The target was a bacterial integron gene cassette protein: MILITRSFSKELTSFDSNTRFELITLISKHDRWLSKNFILLKEDGSLLIYKGYLNGKRVRVVVAKTRKGTYVPLEIFKKESRGGYNIRDDYYSPWPIERMEREIAGDLYETWEVES

The starting binder was a nanobody, numbered sequentially along its chain: QVQLVESGGGLAKPGGSLRLSCVATGTISSSATWGWYRQAPGKDRELVAEIRGDGRTNYADSVKGRFTISRDDAKNAVYLQMSDLKSEDTAVYYCNILEFVSNGRTTTIYIYWGQGTRVTVSS

Co-folded model of the target and the binder:
Amino acid sequence: MILITRSFSKELTSFDSNTRFELITLISKHDRWLSKNFILLKEDGSLLIYKGYLNGKRVRVVVAKTRKGTYVPLEIFKKESRGGYNIRDDYYSPWPIERMEREIAGDLYETWEVES
Amino acid sequence: QVQLVESGGGLAKPGGSLRLSCVATGTISSSATWGWYRQAPGKDRELVAEIRGDGRTNYADSVKGRFTISRDDAKNAVYLQMSDLKSEDTAVYYCNILEFVSNGRTTTIYIYWGQGTRVTVSS
Repeated sequence: MILITRSFSKELTSFDSNTRFELITLISKHDRWLSKNFILLKEDGSLLIYKGYLNGKRVRVVVAKTRKGTYVPLEIFKKESRGGYNIRDDYYSPWPIERMEREIAGDLYETWEVES
Repeated sequence: QVQLVESGGGLAKPGGSLRLSCVATGTISSSATWGWYRQAPGKDRELVAEIRGDGRTNYADSVKGRFTISRDDAKNAVYLQMSDLKSEDTAVYYCNILEFVSNGRTTTIYIYWGQGTRVTVSS
């Protein structure tokens, strides 16, 4: 199960529809198959925080995974647009997690369910 | 229930060609995305090519210019034309469908896989 917050959905609109498809595929492969493009950065409370690579590694995504196996994408950005190539290698900012928690509590999200 | 059946795999020489076919049973939305994936021994399954309902295609860098994906919605099928085959193309090739169905605030993502067809490229 994937929860798409309002803030993440807004960020996603600046990317083409192929990027959305790649994001779903990346998360789906991690859930079923090991993916080298989806790397654990840290554990933050009950959350596992992952970094993903899209579009030939030109696009990065940060995704939270809950203990129940729910994925919540936190941020998506072009690597070049954030200054310094290593700014996201150490994910220290609590802001995207706090924003996610507020929006989920406020019912500001849609659900993507993967069936097979 | 959707089932995918691949065919067209086999033995080829380097520089040769093969055409893979995948036929679906059941109803597939015209907006669905069809894909070909492959898995070589000891490697992860990787995307080879995909074709969206609007006709846009995406290819792995390793096959660009050599492979062509196409779809035929009337036959409920997708094809992979493989040309200029190389030994590194040796793998089991899997057909895949990814379908998005929205129902209010919930989008259900259906993922279907075939059982695979083997392609061997050797001199």

Every structure and outcome here was computed, and none was measured in a binding experiment.

The first design combined Val101Ile, Thr107Val and Thr108Ile in CDR3 and ranked higher than the start, becoming the incumbent. The start had no reliable docking position. Now the binder's Val107 rested against target Glu110 and Trp112 and formed backbone hydrogen bonds with target Thr111 and Glu113, as paired strands do. Ile108 met target Glu115, while Ile101 made no lasting contact. Valine's hydrophobic branch plausibly suited the tryptophan ring.

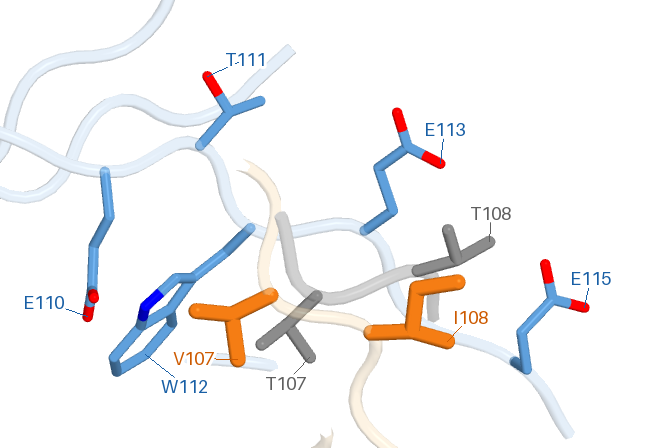
Thr107Val and Thr108Ile beside target Glu110, Trp112 and Glu115, with old side chains gray, new ones orange and target residues blue. Here and below, any dashes link polar atoms that lie close in one sampled model; the text goes by what most predictions agree on, which may be fewer bonds.

Thr33Gly in CDR1, with Phe100Leu and Tyr110Gln in CDR3, was predicted to impair binding. Thr33 had only grazed the target, but Phe100 had covered target Ile24 and Trp112, and Tyr110 had leaned on target Glu115. With both rings gone, the model could not place the binder reliably.

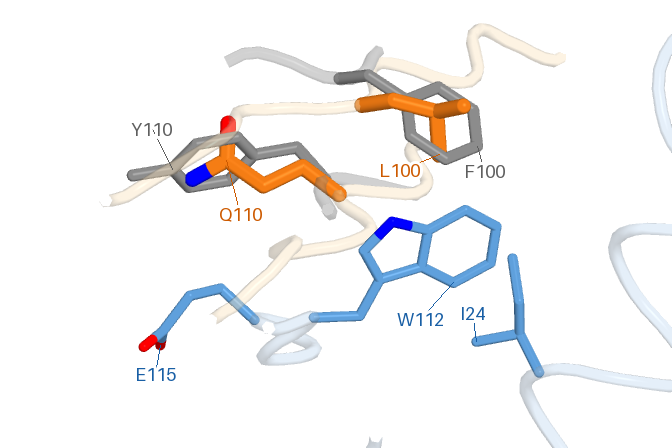
Phe100Leu and Tyr110Gln, overlaid on the earlier pose, near target Ile24, Trp112 and Glu115.

Thr33Asp, Tyr110Arg and Ile111Leu were predicted to stabilize the complex and were carried forward. Asp33 gained a hydrogen bond to target Ser17 and a salt bridge with target Arg20. Arg110 kept the packing on target Glu115 and added a salt bridge. Leu111, like the isoleucine, touched target Phe21, now joined by the binder's Leu98 and Ile109. Either charge pairing or hydrophobic packing could have helped.

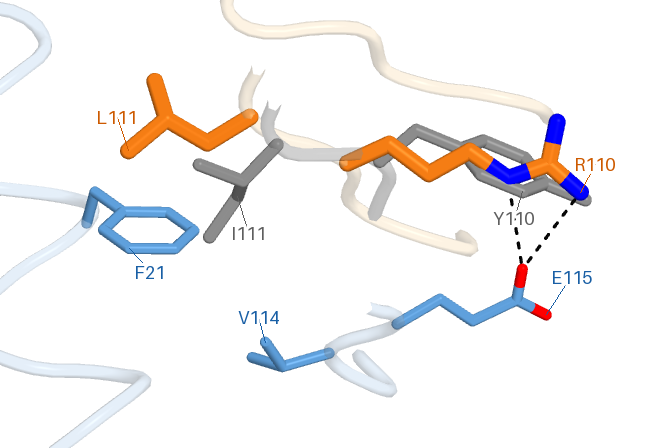
Ile111Leu and Tyr110Arg with target Phe21, Val114 and Glu115.

A design with Phe100Ile, Ile109Thr and Leu111Phe ranked lower. Position 100 still made only glancing contact, and Phe111 extended to target Ser17 and Asn18. Thr109 preserved the backbone bonds to target Glu113 and Glu115, but both it and the binder's Leu98 lost target Phe21. Thinner hydrophobic cover for that ring may have been the cost.

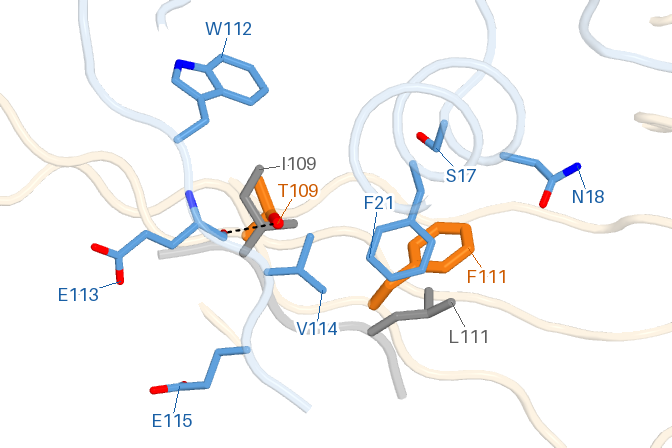
Ile109Thr and Leu111Phe among target Ser17, Asn18, Phe21 and Trp112.

Val107Asn alone was predicted to be deleterious. Valine had packed against target Glu110 and Trp112, whereas asparagine left no dependable binding mode. A polar amide with little preference for strands probably suited neither the ring nor the backbone pairing.

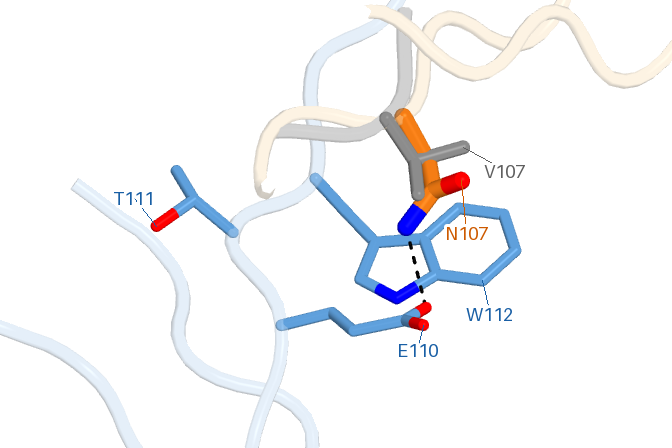
Val107Asn beside target Glu110, Thr111 and Trp112.

Arg105Gly, another single CDR3 mutation, made the nanobody less likely to bind, by the model. Arginine had supplied a salt bridge to target Asp107, a hydrogen bond to target Tyr109 and backbone pairing with target Thr111. Glycine merely brushed Thr111, suggesting that the side chain helped hold this end of the strand.

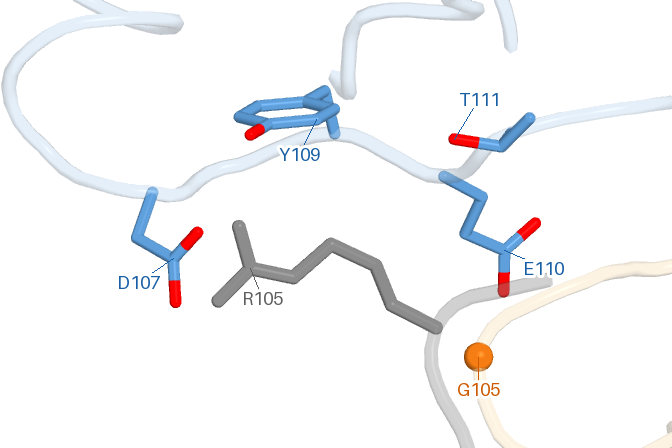
Arg105Gly near target Asp107, Tyr109 and Thr111.

Arg52Leu in CDR2, with Arg105Phe and Ile108Lys, was predicted to destabilize the complex greatly. Arg52 had hydrogen-bonded to the target backbone at Thr13 and Phe15, despite lying near the like-charged target Arg20. Leucine could not replace those bonds, nor phenylalanine the salt bridge at binder position 105. Although Lys108 might have complemented target Glu115, no convincing pose emerged.

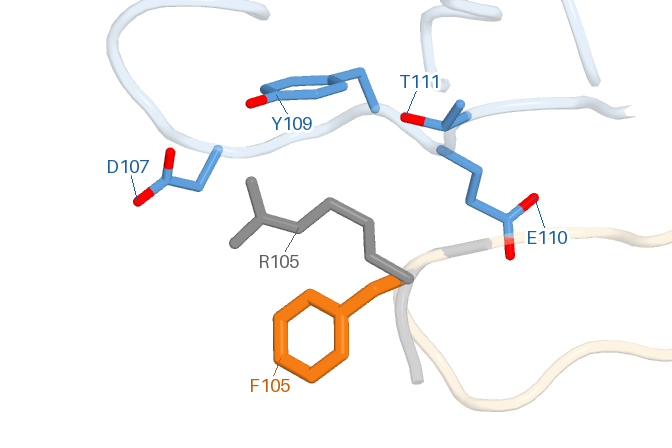
Arg105Phe near target Asp107, Tyr109 and Thr111.

Asp33Phe, Leu98Gly and Thr106Arg together ranked far lower, without a settled docking position. They removed the polar bonds to target Ser17 and Arg20, stripped away the leucine lying on target Ser17 and Phe21, and replaced the threonine touching target Glu113. Any of these could have mattered.

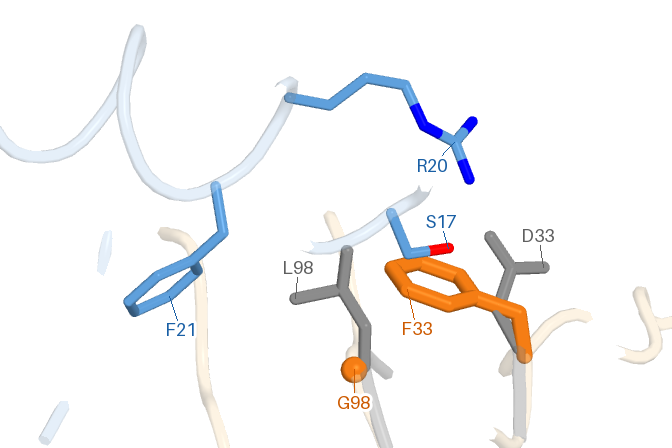
Asp33Phe and Leu98Gly, overlaid on the earlier pose, with target Ser17, Arg20 and Phe21.

Arg56Tyr and Asn58Ser in CDR2, with Leu111Tyr, were predicted to be neutral, and the incumbent stayed. Both CDR2 positions had little contact before or after. Tyr111 kept target Phe21 and reached Val114 and Ser116, but the binder's Ile109 left Phe21, and framework Tyr37 lost a hydrogen bond to target Asn18. Gains and losses apparently balanced.

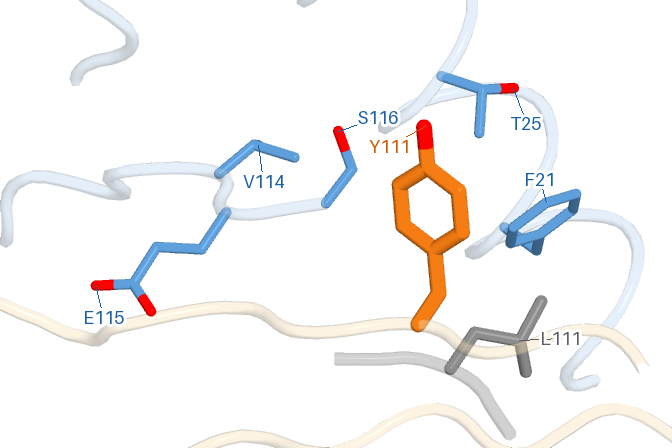
Leu111Tyr with target Phe21, Val114 and Ser116.

Arg56Ser, Phe100Leu and Ile108Thr were predicted to improve binding, giving a new incumbent. Ser56 made no steady contact. Leu100 packed on target Trp112, which phenylalanine had by then only skimmed, and the restored Thr108 added a hydrogen bond to target Glu113 while still touching Glu115. A hydroxyl seemed well suited to those acidic neighbors. Phe100Leu had also appeared in a lower-ranked design, so its effect could not be read from either group.

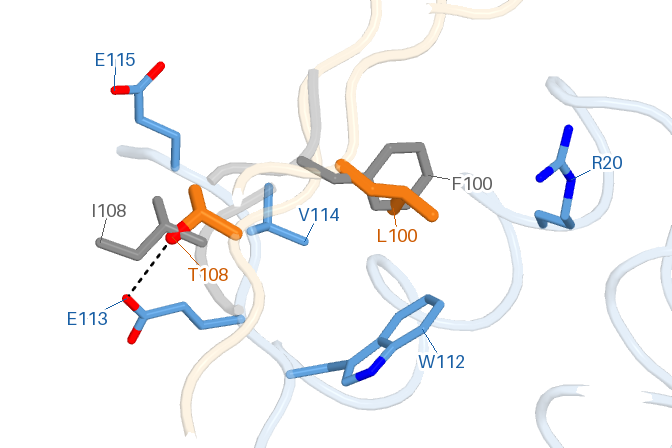
Ile108Thr and Phe100Leu beside target Trp112, Glu113 and Glu115.

Glu50Lys in CDR2, with Ile109Tyr and Leu111Ile, was predicted to impair binding. Glu50 had hydrogen-bonded to target Ser17 and formed a salt bridge with target Arg20, and lysine did neither. Tyr109 traded target Phe21 and Val114 for Trp112, while Ile111 kept Phe21. The binder shifted and its Asp33 lost its salt bridge too, perhaps because the charge reversal unsettled the region around Arg20.

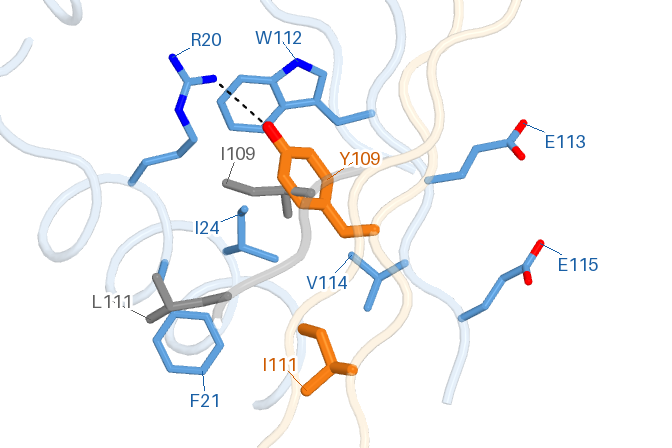
Ile109Tyr and Leu111Ile among target Phe21, Ile24, Trp112 and Val114.

Asn96Asp, Leu98Asp and Val107Ile were predicted to be strongly deleterious, leaving no credible pose. Asn96 had hardly touched the target, and isoleucine was a modest enlargement of the valine on target Trp112. The likeliest problem was a charge replacing the leucine against target Phe21, though this was not tested alone.

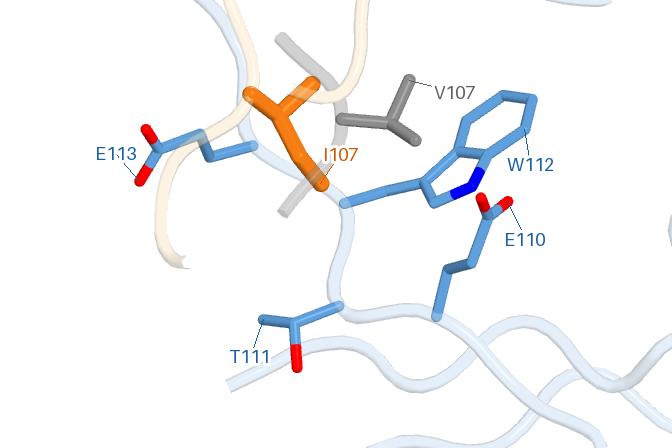
Val107Ile, overlaid on the earlier pose, beside target Glu110 and Trp112.

Asp33Leu, Ile109Leu and Leu111Val made binding far less likely, by the model, which found no consistent placement. Leu33 could not form the salt bridge with target Arg20. The other mutations kept hydrophobic character but reshaped the residues on target Phe21, including the isoleucine that also met Ile24 and Val114. Shape may therefore have mattered as well.

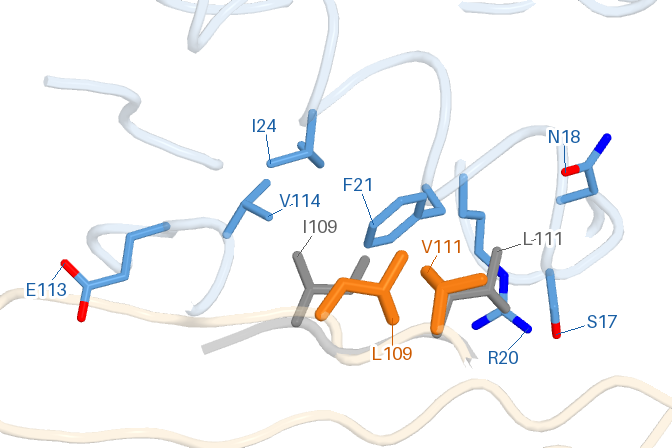
Ile109Leu and Leu111Val, overlaid on the earlier pose, near target Phe21, Ile24 and Val114.

Asp33Tyr, Thr108Pro and Leu111Met ranked far lower, with docking again uncertain. Tyrosine put bulk near target Arg20, and methionine altered the packing partner of target Phe21. Proline removed the hydroxyl that had bonded to target Glu113 and may have distorted the paired strand.

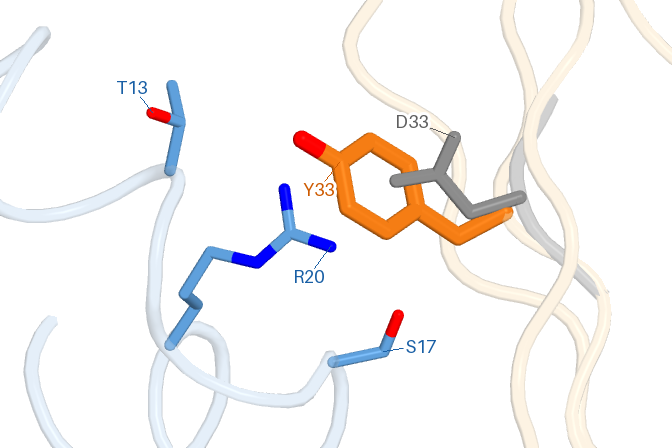
Asp33Tyr, overlaid on the earlier pose, near target Thr13, Ser17 and Arg20.

Asp33Asn by itself was predicted to be neutral and was not adopted. It exchanged the salt bridge with target Arg20 for a hydrogen bond to target Ser17, implying that the charge was dispensable.

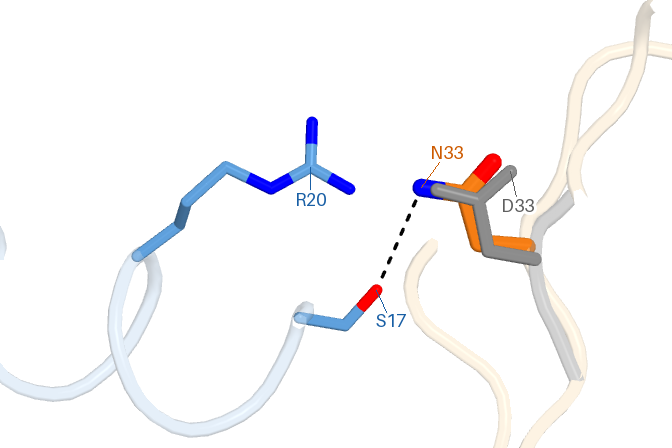
Asp33Asn with target Ser17 and Arg20.

Asp33Thr, a return to the starting residue, was predicted to be beneficial and became the incumbent. Threonine lost the salt bridge with target Arg20 and only grazed target Ser17, while the binder's Arg52 lost its bond to target Phe15. The contacts did not explain the gain.

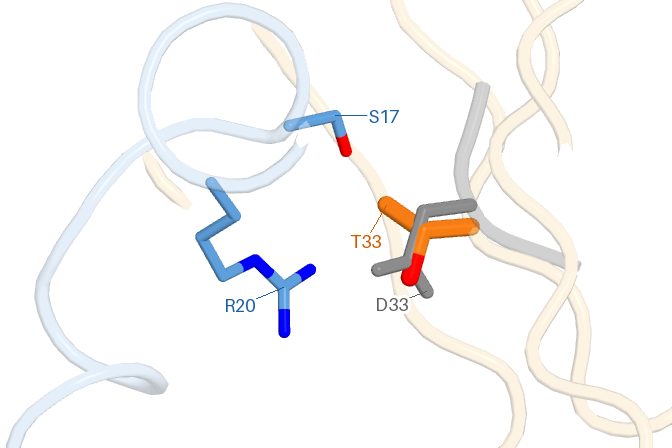
Asp33Thr with target Ser17 and Arg20.

Leu100Asn, Arg105Leu and Val107Leu were predicted to destabilize the complex severely, and no reliable pose remained. Both binder residues on target Trp112 changed, one becoming polar and the other larger. Leu105 also lacked the side chain that had hydrogen-bonded to the backbone of target Asp107, so the strand was probably disturbed at several points.

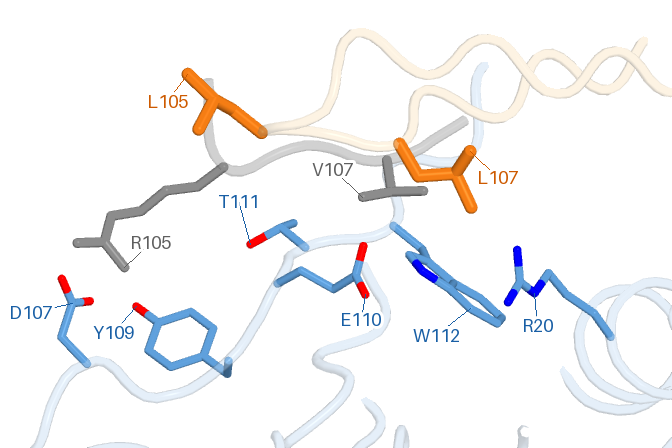
Val107Leu and Arg105Leu near target Asp107, Glu110 and Trp112.

Asn58Ser, Leu98Gly and Leu111Met ranked far lower and could not be docked with confidence. Asn58 was peripheral, and its mutation had been tolerated in an earlier combination. Both leucines had packed on target Phe21, so losing one and reshaping the other was the more plausible cause.

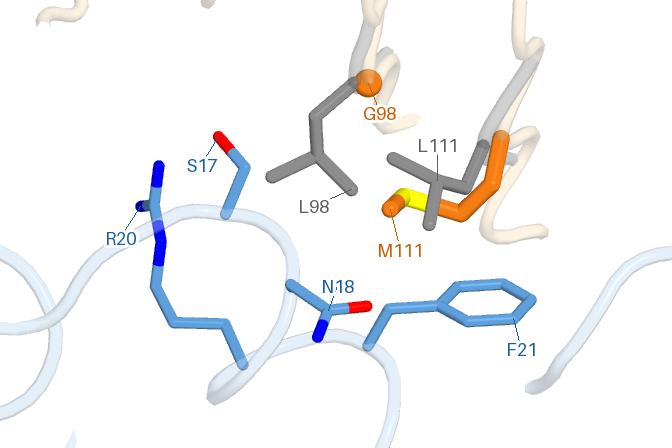
Leu111Met and Leu98Gly, overlaid on the earlier pose, near target Ser17 and Phe21.

The best design overall was the Asp33Thr incumbent, which differed from the start by Arg56Ser, Phe100Leu, Val101Ile, Thr107Val, Tyr110Arg and Ile111Leu. It ranked far higher than the start, with moderate confidence in its predicted interface. Its sequence was: QVQLVESGGGLAKPGGSLRLSCVATGTISSSATWGWYRQAPGKDRELVAEIRGDGSTNYADSVKGRFTISRDDAKNAVYLQMSDLKSEDTAVYYCNILELISNGRTVTIRLYWGQGTRVTVSS

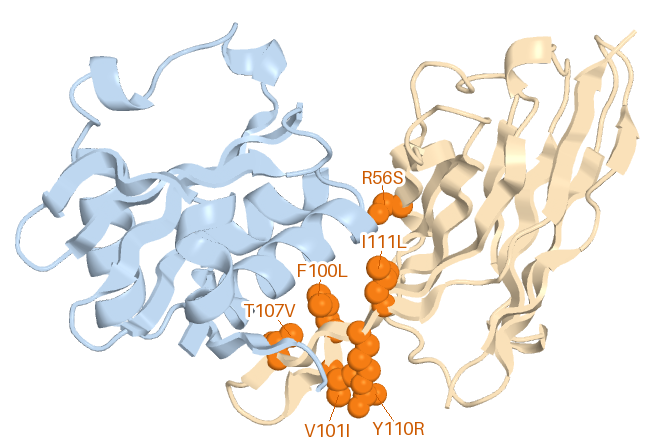
The whole final complex, with the target pale blue, the binder pale orange and side chains that differ from the start as orange spheres.

For this target, the predictions favored a CDR3 strand paired with the target backbone at Thr111, Glu113 and Glu115. Along it, single mutations supported binder Arg105, near target Asp107, and the compact, hydrophobic Val107 on target Trp112. Combined mutations suggested hydrophobic Leu98, Ile109 and Leu111 around target Phe21, Leu100 on Trp112, and Thr108 and Arg110 as polar partners for the target's glutamates. Binder Tyr37, Glu50 and Arg52 supplied hydrogen bonds along target Thr13 to Asn18, and position 33 did best with a small, uncharged threonine.

The predictions disfavored glycine at binder position 105 and asparagine at 107. Less certainly, they argued against glycine or a charge at 98, lysine at 50, proline at 108 and large hydrophobic residues at 33. An extra salt bridge was no guarantee of better predicted binding.